The target is a bacterial HicA family toxin from a type II toxin-antitoxin system.

Target sequence: MPLKPLPYREVKRRLEAAGFGEVSQKGSHVKFAKSTDEGTRTAIVPRHREITIGTLGSILRQAGISIEEFEVL

Starting binder: DKEEESEELFQTIVRLDNVLAIKPSKAAARLTRALILFHRDMDPDNPDKKAVRATIRLVKRFMKKNKGLSKAAIDTANKIIGMLNKMLAQ

Modelled complex:
Amino acid sequence: MPLKPLPYREVKRRLEAAGFGEVSQKGSHVKFAKSTDEGTRTAIVPRHREITIGTLGSILRQAGISIEEFEVL
Amino acid sequence: DKEEESEELFQTIVRLDNVLAIKPSKAAARLTRALILFHRDMDPDNPDKKAVRATIRLVKRFMKKNKGLSKAAIDTANKIIGMLNKMLAQ
């Protein structure tokens, strides 16, 4: 399925399913982190009711998650 | 008003990330990660001007070292520099 705008809670759920955990929040932006063999991966997610496709694309690049992987989470 | 300017900066950083991802590089990924973390840690009501100046230097250095940037990437990076300079003037 193509990437669609998603609410924060769904983006959080899928990142958590991929092994990320919420580590801190500043203002409306939440930092998620996952320990990997290559080091810590982080992704910054705005806590908005709707996260746009462009922002989601950036989040996935930060997290190192392909669109294909994200769509099955 | 400052919250709106901060959100505009975030969206401009996201735009730069998306534009640079068309032709990915390690240098581009490092720049956009640094910009995203800078913005996340910034207090829009009282930005750390030392960090703002350091961030401007990072963007300018990236542009100088990467000669094949698209017009969209150049325009977006310059917009970010302009927004950061405005923060220094406040």

All structures and binding changes here come from a model's prediction and rating of each variant's interface, not from measurement.

## Step 1: Q11R

Q11R, in the binder's first helix, is predicted to destabilize the complex. Q11 only grazes the target's T55, and with the longer, positively charged arginine the binder has no reliable placement. So faint an original contact does little to explain the loss. The starting design remains the running best.

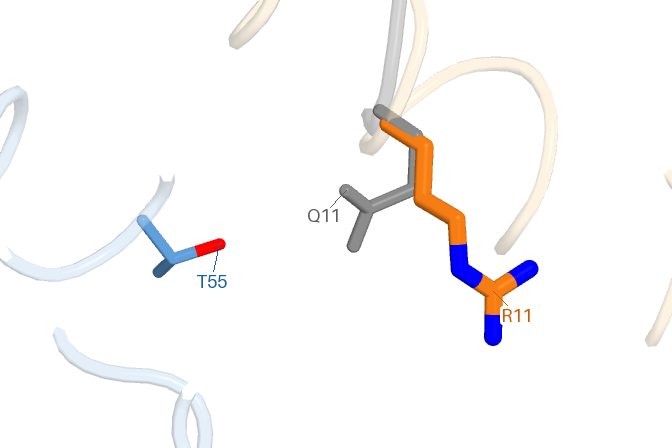
Q11R beside target T55, with the old side chain in gray, the new one in orange and the target's residues in blue. Each close-up shows one of several predicted models, with close polar atoms joined by dashes; the description keeps to bonds found in a majority of the models.

## Step 2: M42V/P44D

With M42V/P44D, in the loop after the second helix, the modelled interaction gets stronger. M42 only brushes the target's K26, and P44 has no lasting contact. Afterwards V42 forms a backbone hydrogen bond to K26, and D44 pairs its negative charge with that lysine in a salt bridge.

Elsewhere, binder H39 gains a backbone hydrogen bond to K26 and rests against target H29, while binder F10 reaches target I44. Securing the loop to the lysine plausibly helps, though neither swap can be credited alone. Both are carried forward.

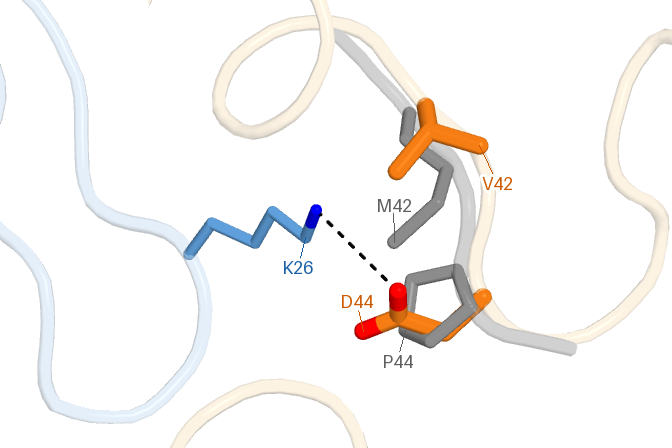
M42V/P44D near target K26, with the earlier binder superimposed on the variant's pose.

## Step 3: V14A

Predicted binding is sharply reduced by V14A. The valine, in the first helix, lies against T55 and S58 on a target helix. Alanine lacks its branching methyl groups, and the model finds no convincing binding position, which suggests that this spot needs some nonpolar bulk.

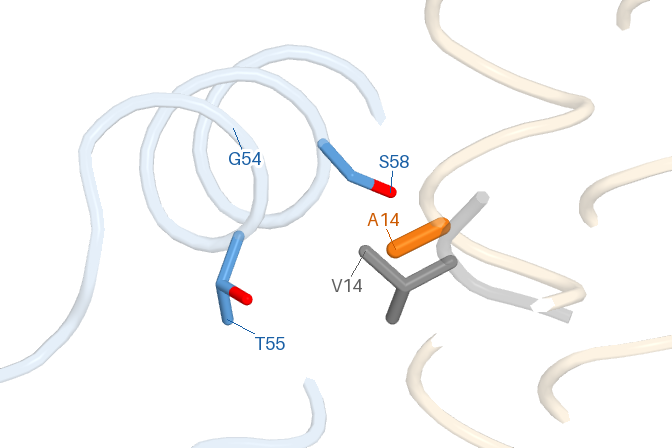
V14A with target G54, T55 and S58.

## Step 4: D17W

D17W, a turn further along the first helix, scores far below the running best. The aspartate hydrogen-bonds to target S58 and forms a salt bridge with target R61. Tryptophan is much larger and has no charge to offer the arginine, and either difference could explain why the variant cannot be placed with confidence.

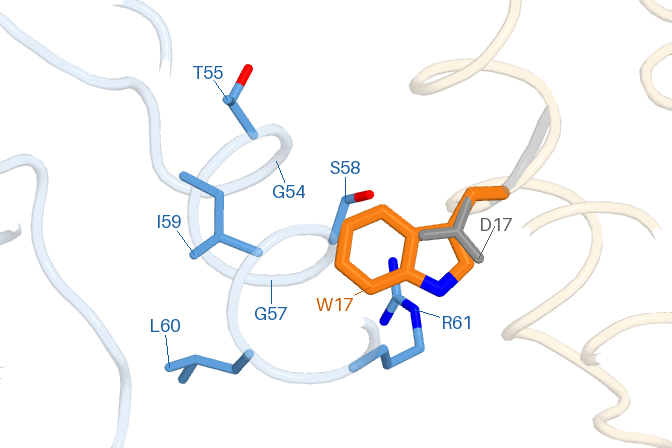
D17W overlaid on the earlier design's pose, among target residues including G54, S58 and R61.

## Step 5: F10L/V42A

The pair F10L/V42A comes out far behind in the prediction. In the running best, F10 in the first helix sits against target H29, I44 and P46, while V42 in the loop makes its backbone hydrogen bond to target K26. The variant's arrangement is uncertain. Alanine can make the same backbone bonds as valine, so the missing aromatic ring is the likelier cause, but this step does not separate the swaps.

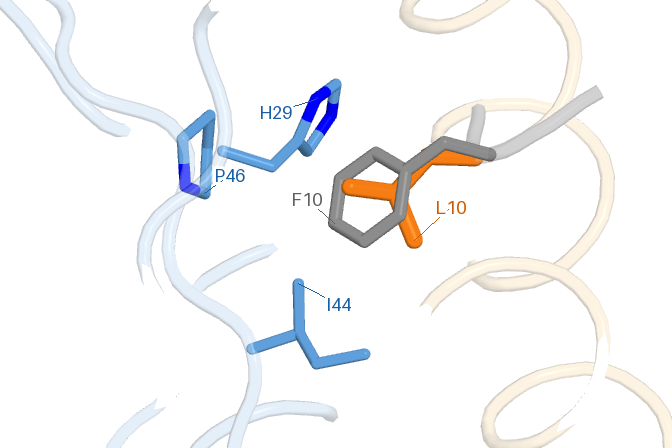
The F10L swap with target H29, I44 and P46.

## Step 6: R33Q

R33Q, in the second helix, leaves predicted binding essentially unchanged. The arginine donates a hydrogen bond to the backbone of target T40, whereas glutamine finds no regular partner. Meanwhile binder Q11 gains a hydrogen bond to target T55. The arginine's bond may be worth little, or the new one may offset its loss. The running best keeps R33.

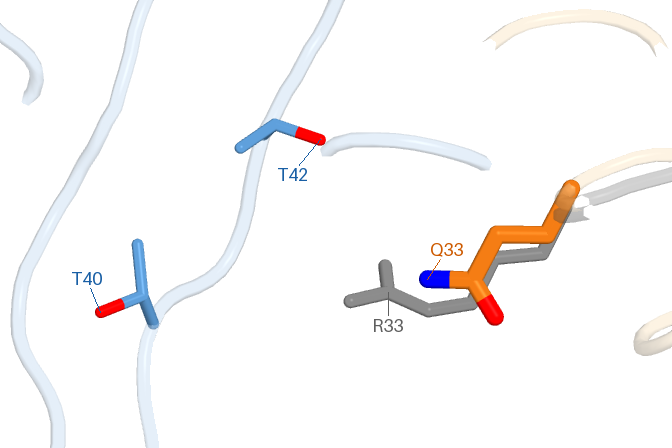
R33Q alongside target T40 and T42.

## Step 7: V14Q

The modelled interaction gets much weaker with V14Q. Valine's contact with target T55 and S58 gives way to a complex too uncertain to interpret. Glutamine is longer and ends in a polar amide, which is costly to bury without hydrogen-bond partners, so it is probably a poor fit between these helices.

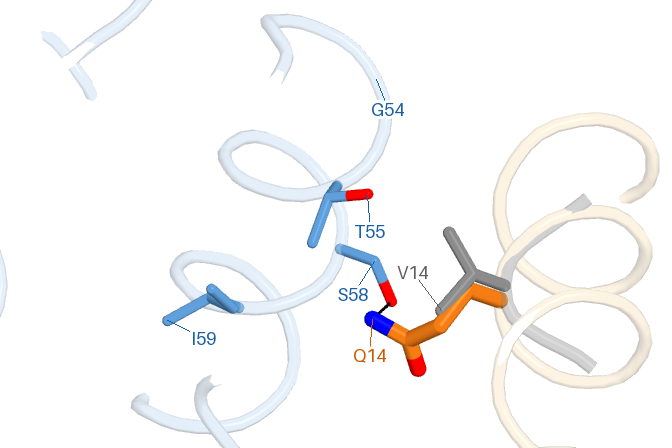
V14Q facing target G54, T55, S58 and I59.

## Step 8: R40I

R40I, in the second helix, is predicted to stabilize the complex greatly. R40 lies against target K31 and I44, which brings its positive charge close to the lysine's. Isoleucine touches the same residues without that charge, and its hydrocarbon side chain suits both I44 and the nonpolar stem of K31. Relief of repulsion is a likely reason for the gain.

In the first helix, F10 now meets target T55, and Q11 hydrogen-bonds to the same threonine. I40 joins V42 and D44 in the running best.

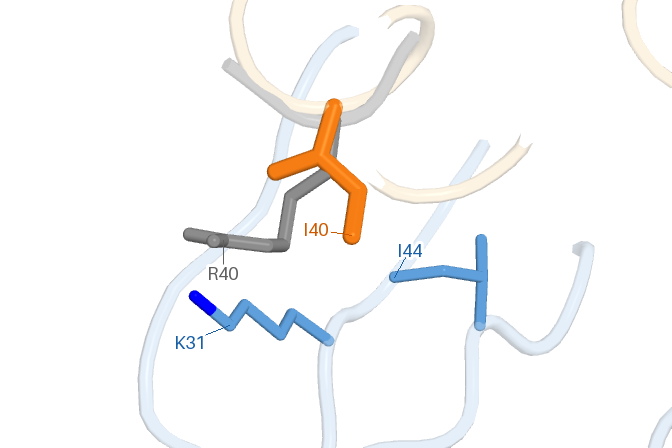
R40I next to target K31 and I44.

## Step 9: F10L/Q11N

Changing neighbouring first-helix residues with F10L/Q11N greatly reduces predicted binding. F10 spans target H29, I44, P46 and T55, but leucine retains only H29. The shorter N11 loses the hydrogen bond that glutamine makes to T55, and binder V14 also slips off that threonine. The helix seems to loosen across this whole patch, although each swap's share is unknown.

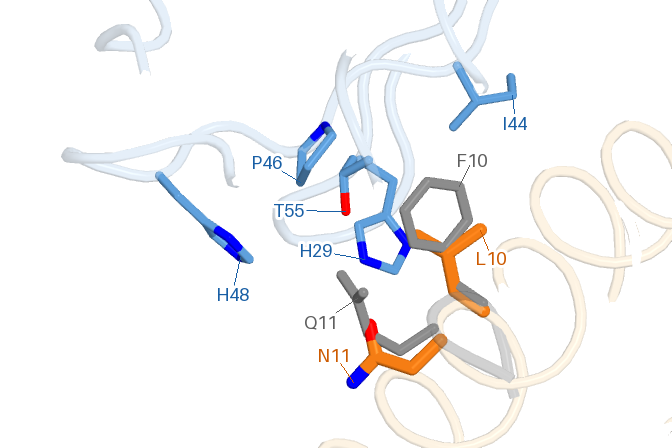
F10L/Q11N with target H29, I44, P46, H48 and T55.

## Step 10: V14N

V14N falls far behind the running best in the prediction. Asparagine is close to valine in size, but it puts an amide where a nonpolar side chain meets target T55 and S58, and no dependable binding mode emerges. Together with the alanine and glutamine results, this suggests that position 14 needs both sufficient size and hydrophobic character.

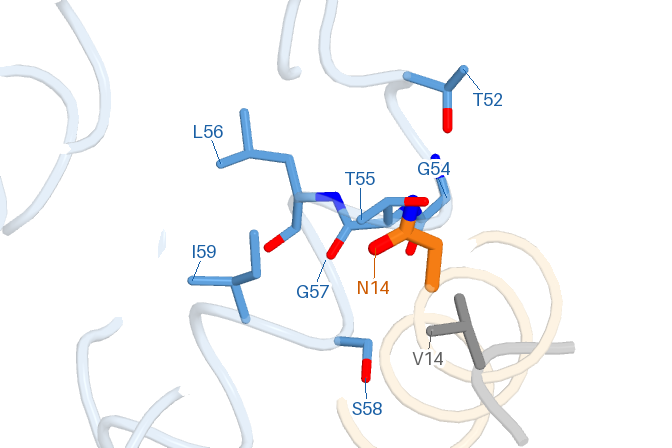
V14N superimposed on the earlier design's pose, with target residues including G54, T55, S58 and I59.

## Step 11: F10A

On its own, F10A is predicted to destabilize the complex severely. Alanine still touches target H29 but no longer reaches I44, P46 or T55. Binder Q11 loses its hydrogen bond to T55, and binder H39 no longer rests on H29. A new hydrogen bond from binder E7 to target S28 evidently does not compensate. The phenyl ring appears both to cover a broad patch and to support the contacts around it.

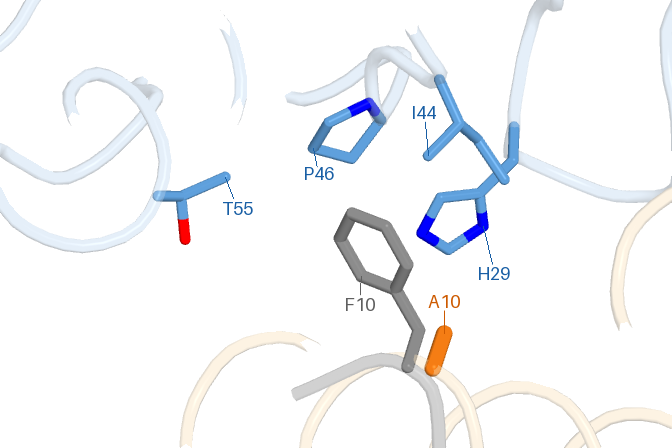
F10A opposite target H29, I44, P46 and T55.

## Step 12: F10T

With F10T, the design scores far below the running best. The model cannot settle on a position for this binder, so there are no new contacts to read. A small, partly polar threonine presumably cannot cover the target surface formed by H29, I44, P46 and T55 as the flat ring does.

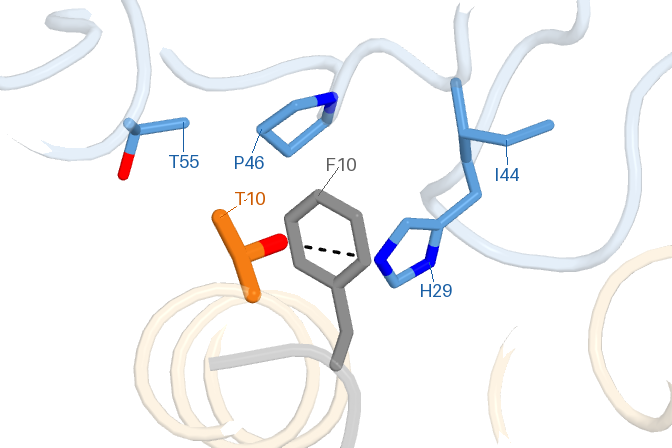
F10T and the target patch of H29, I44, P46 and T55.

## Step 13: E7V

E7V, early in the first helix, makes the modelled interaction much weaker. The glutamate lies along target H29 and hydrogen-bonds to it. Valine's short, nonpolar side chain cannot form that bond, which may be why the variant's placement becomes unreliable.

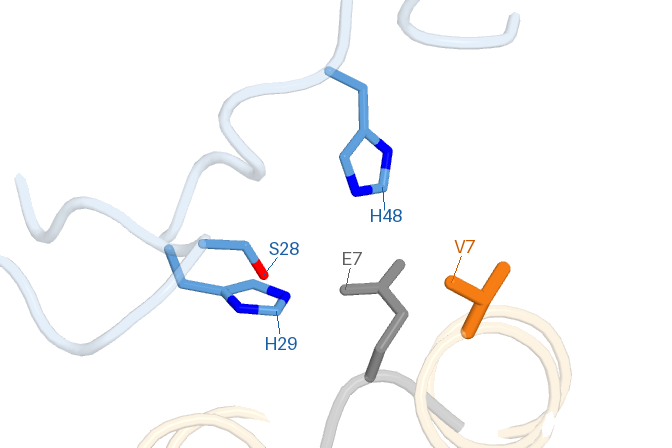
E7V near target S28, H29 and H48.

## Step 14: E7N

Predicted binding also drops with E7N, though less steeply. Asparagine gives up glutamate's contacts with target H29 and hydrogen-bonds to the adjacent S28 instead. A polar group seems to preserve part of this position's value, while glutamate's reach or charge may be needed to engage the histidine. E7 stays.

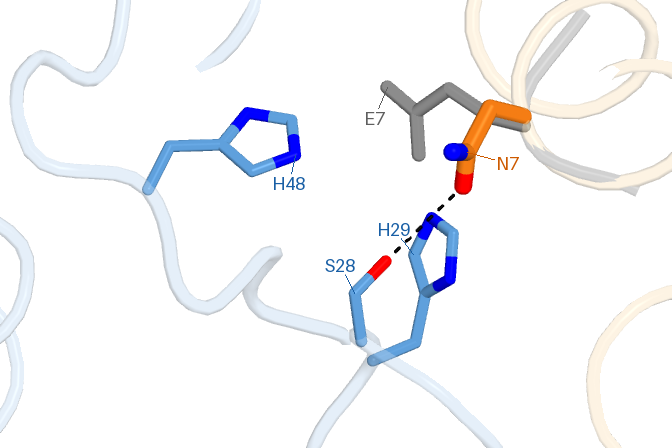
E7N with target S28, H29 and H48.

## Step 15: I36F

I36F, in the second helix, comes out far ahead in the prediction. In the running best I36 touches target Q62, and the larger phenylalanine extends across both Q62 and I44. Along the same binder helix, R33 gains hydrogen bonds to the backbone of target T40 and to target T42, and L37 settles against T42.

The first helix gives something up, as Q11 loses its bond to target T55 and V14 eases away from T55 and S58. A closer fit of the second helix against the target's strand appears to outweigh this. F36 is carried forward.

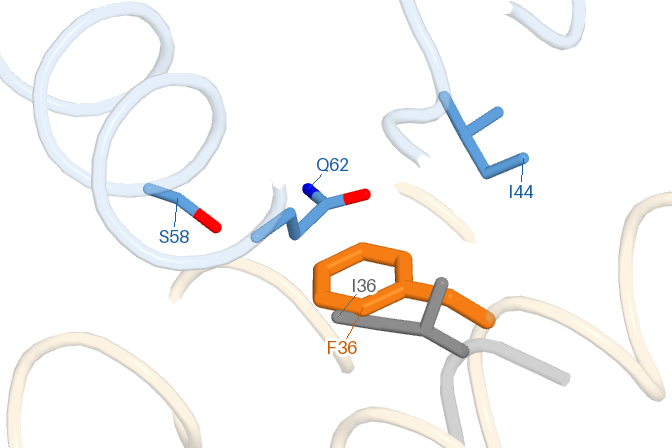
I36F among target I44, S58 and Q62.

## Step 16: V14L

V14L scores about level with the new running best. V14 now only skims target G54, T55 and S58. The longer leucine makes firmer contact with T55, but binder F10 loses its own contact there, so the effects may cancel. Position 14 tolerates this somewhat larger aliphatic residue, and the running best keeps valine.

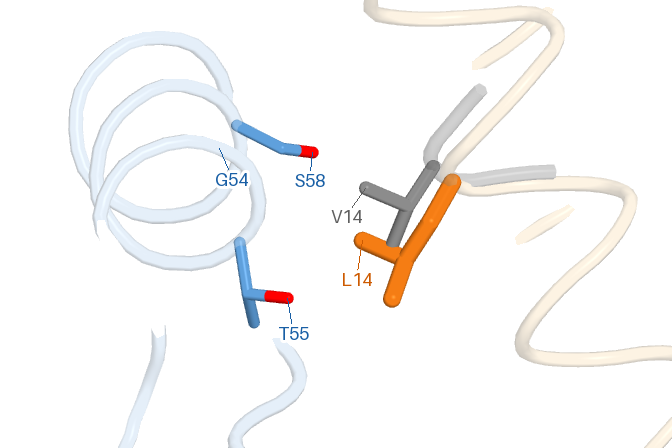
V14L beside target G54, T55 and S58.

## Step 17: H39S

Predicted binding holds steady with H39S, near the end of the second helix. The histidine leans on target H29 and hydrogen-bonds to it, and also makes a backbone hydrogen bond to target K26. Serine keeps only the backbone bond. The ring's contacts therefore seem to add little, however useful they look in the structure. With no gain from the swap, H39 stays.

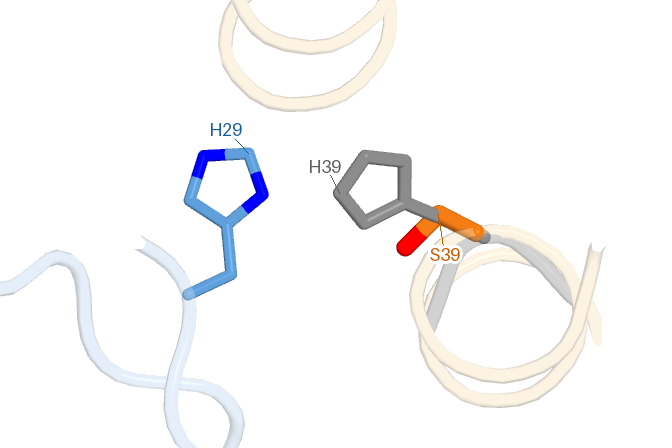
H39S next to target H29.

## Step 18: V14F/D17E

Together, the first-helix swaps V14F/D17E weaken the modelled interaction. Unlike the lightly touching valine, F14 presses against target P46, T55, S58 and I59, while binder F10 loses T55. E17 preserves aspartate's hydrogen bond to target S58 and salt bridge to R61, and also lies against S58.

The added contacts do not explain the decline. The larger side chains may crowd the target's helix, but neither can be singled out, and both are dropped.

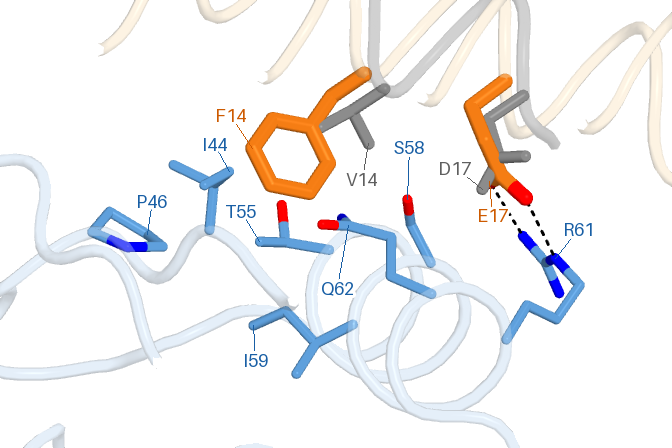
V14F/D17E with target residues including P46, T55, S58, I59 and R61.

## Step 19: N18G

N18G, in the first helix, makes no appreciable difference to predicted binding. Asparagine hydrogen-bonds to the backbone of target G54 and to target R61, whereas glycine hardly reaches R61. Binder V14 gains contact with target T55, and binder D17 with target S58, so closer packing may make up for the missing bonds. N18 is retained.

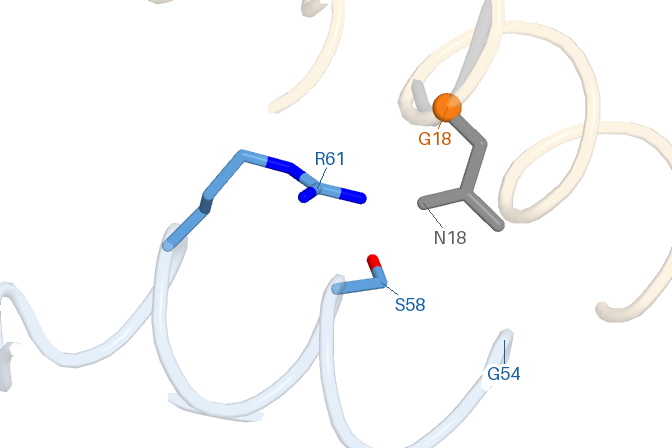
N18G near target G54, S58 and R61.

## The resulting design

The overall best is the design from step 15, which carries I36F/R40I/M42V/D44 as its changed positions, with D44 replacing proline. It scores far above the starting binder in the prediction, and its interface is modelled with confidence.

Final binder: DKEEESEELFQTIVRLDNVLAIKPSKAAARLTRALFLFHIDVDDDNPDKKAVRATIRLVKRFMKKNKGLSKAAIDTANKIIGMLNKMLAQ

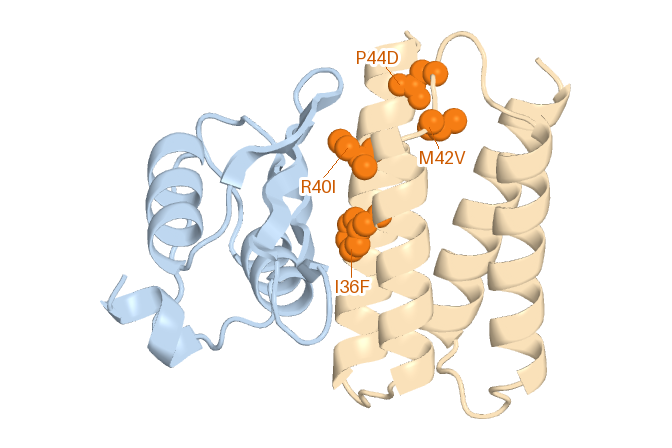
The whole final complex, with the target in pale blue, the binder in pale orange and side chains that differ from the start as orange spheres.

## What this target wants from a binder

On the binder's first helix, the predictions favor glutamate at position 7 to bond with target H29, and phenylalanine at 10 to cover target H29, I44, P46 and T55. They favor a medium-sized nonpolar residue, valine or leucine, at 14. Aspartate at 17 suits target S58 and R61.

On the second helix, the largest predicted gains come from an aromatic ring at 36, against target I44 and Q62, and an uncharged, hydrophobic residue at 40, against target K31 and I44. In the following loop, V42 and D44 are favored as a pair, engaging target K26 through a backbone hydrogen bond and a salt bridge. Binder positions 18, 33 and 39 each tolerate a swap that removes side-chain hydrogen bonds, although 33 is tested only before F36 is in place.

The predictions argue against a positive charge beside target K31, a smaller residue at binder position 10, alanine or an amide at 14, valine or asparagine at 7, arginine at 11 and tryptophan at 17. Enlarging 14 and 17 together is also disfavored, even though it adds contacts.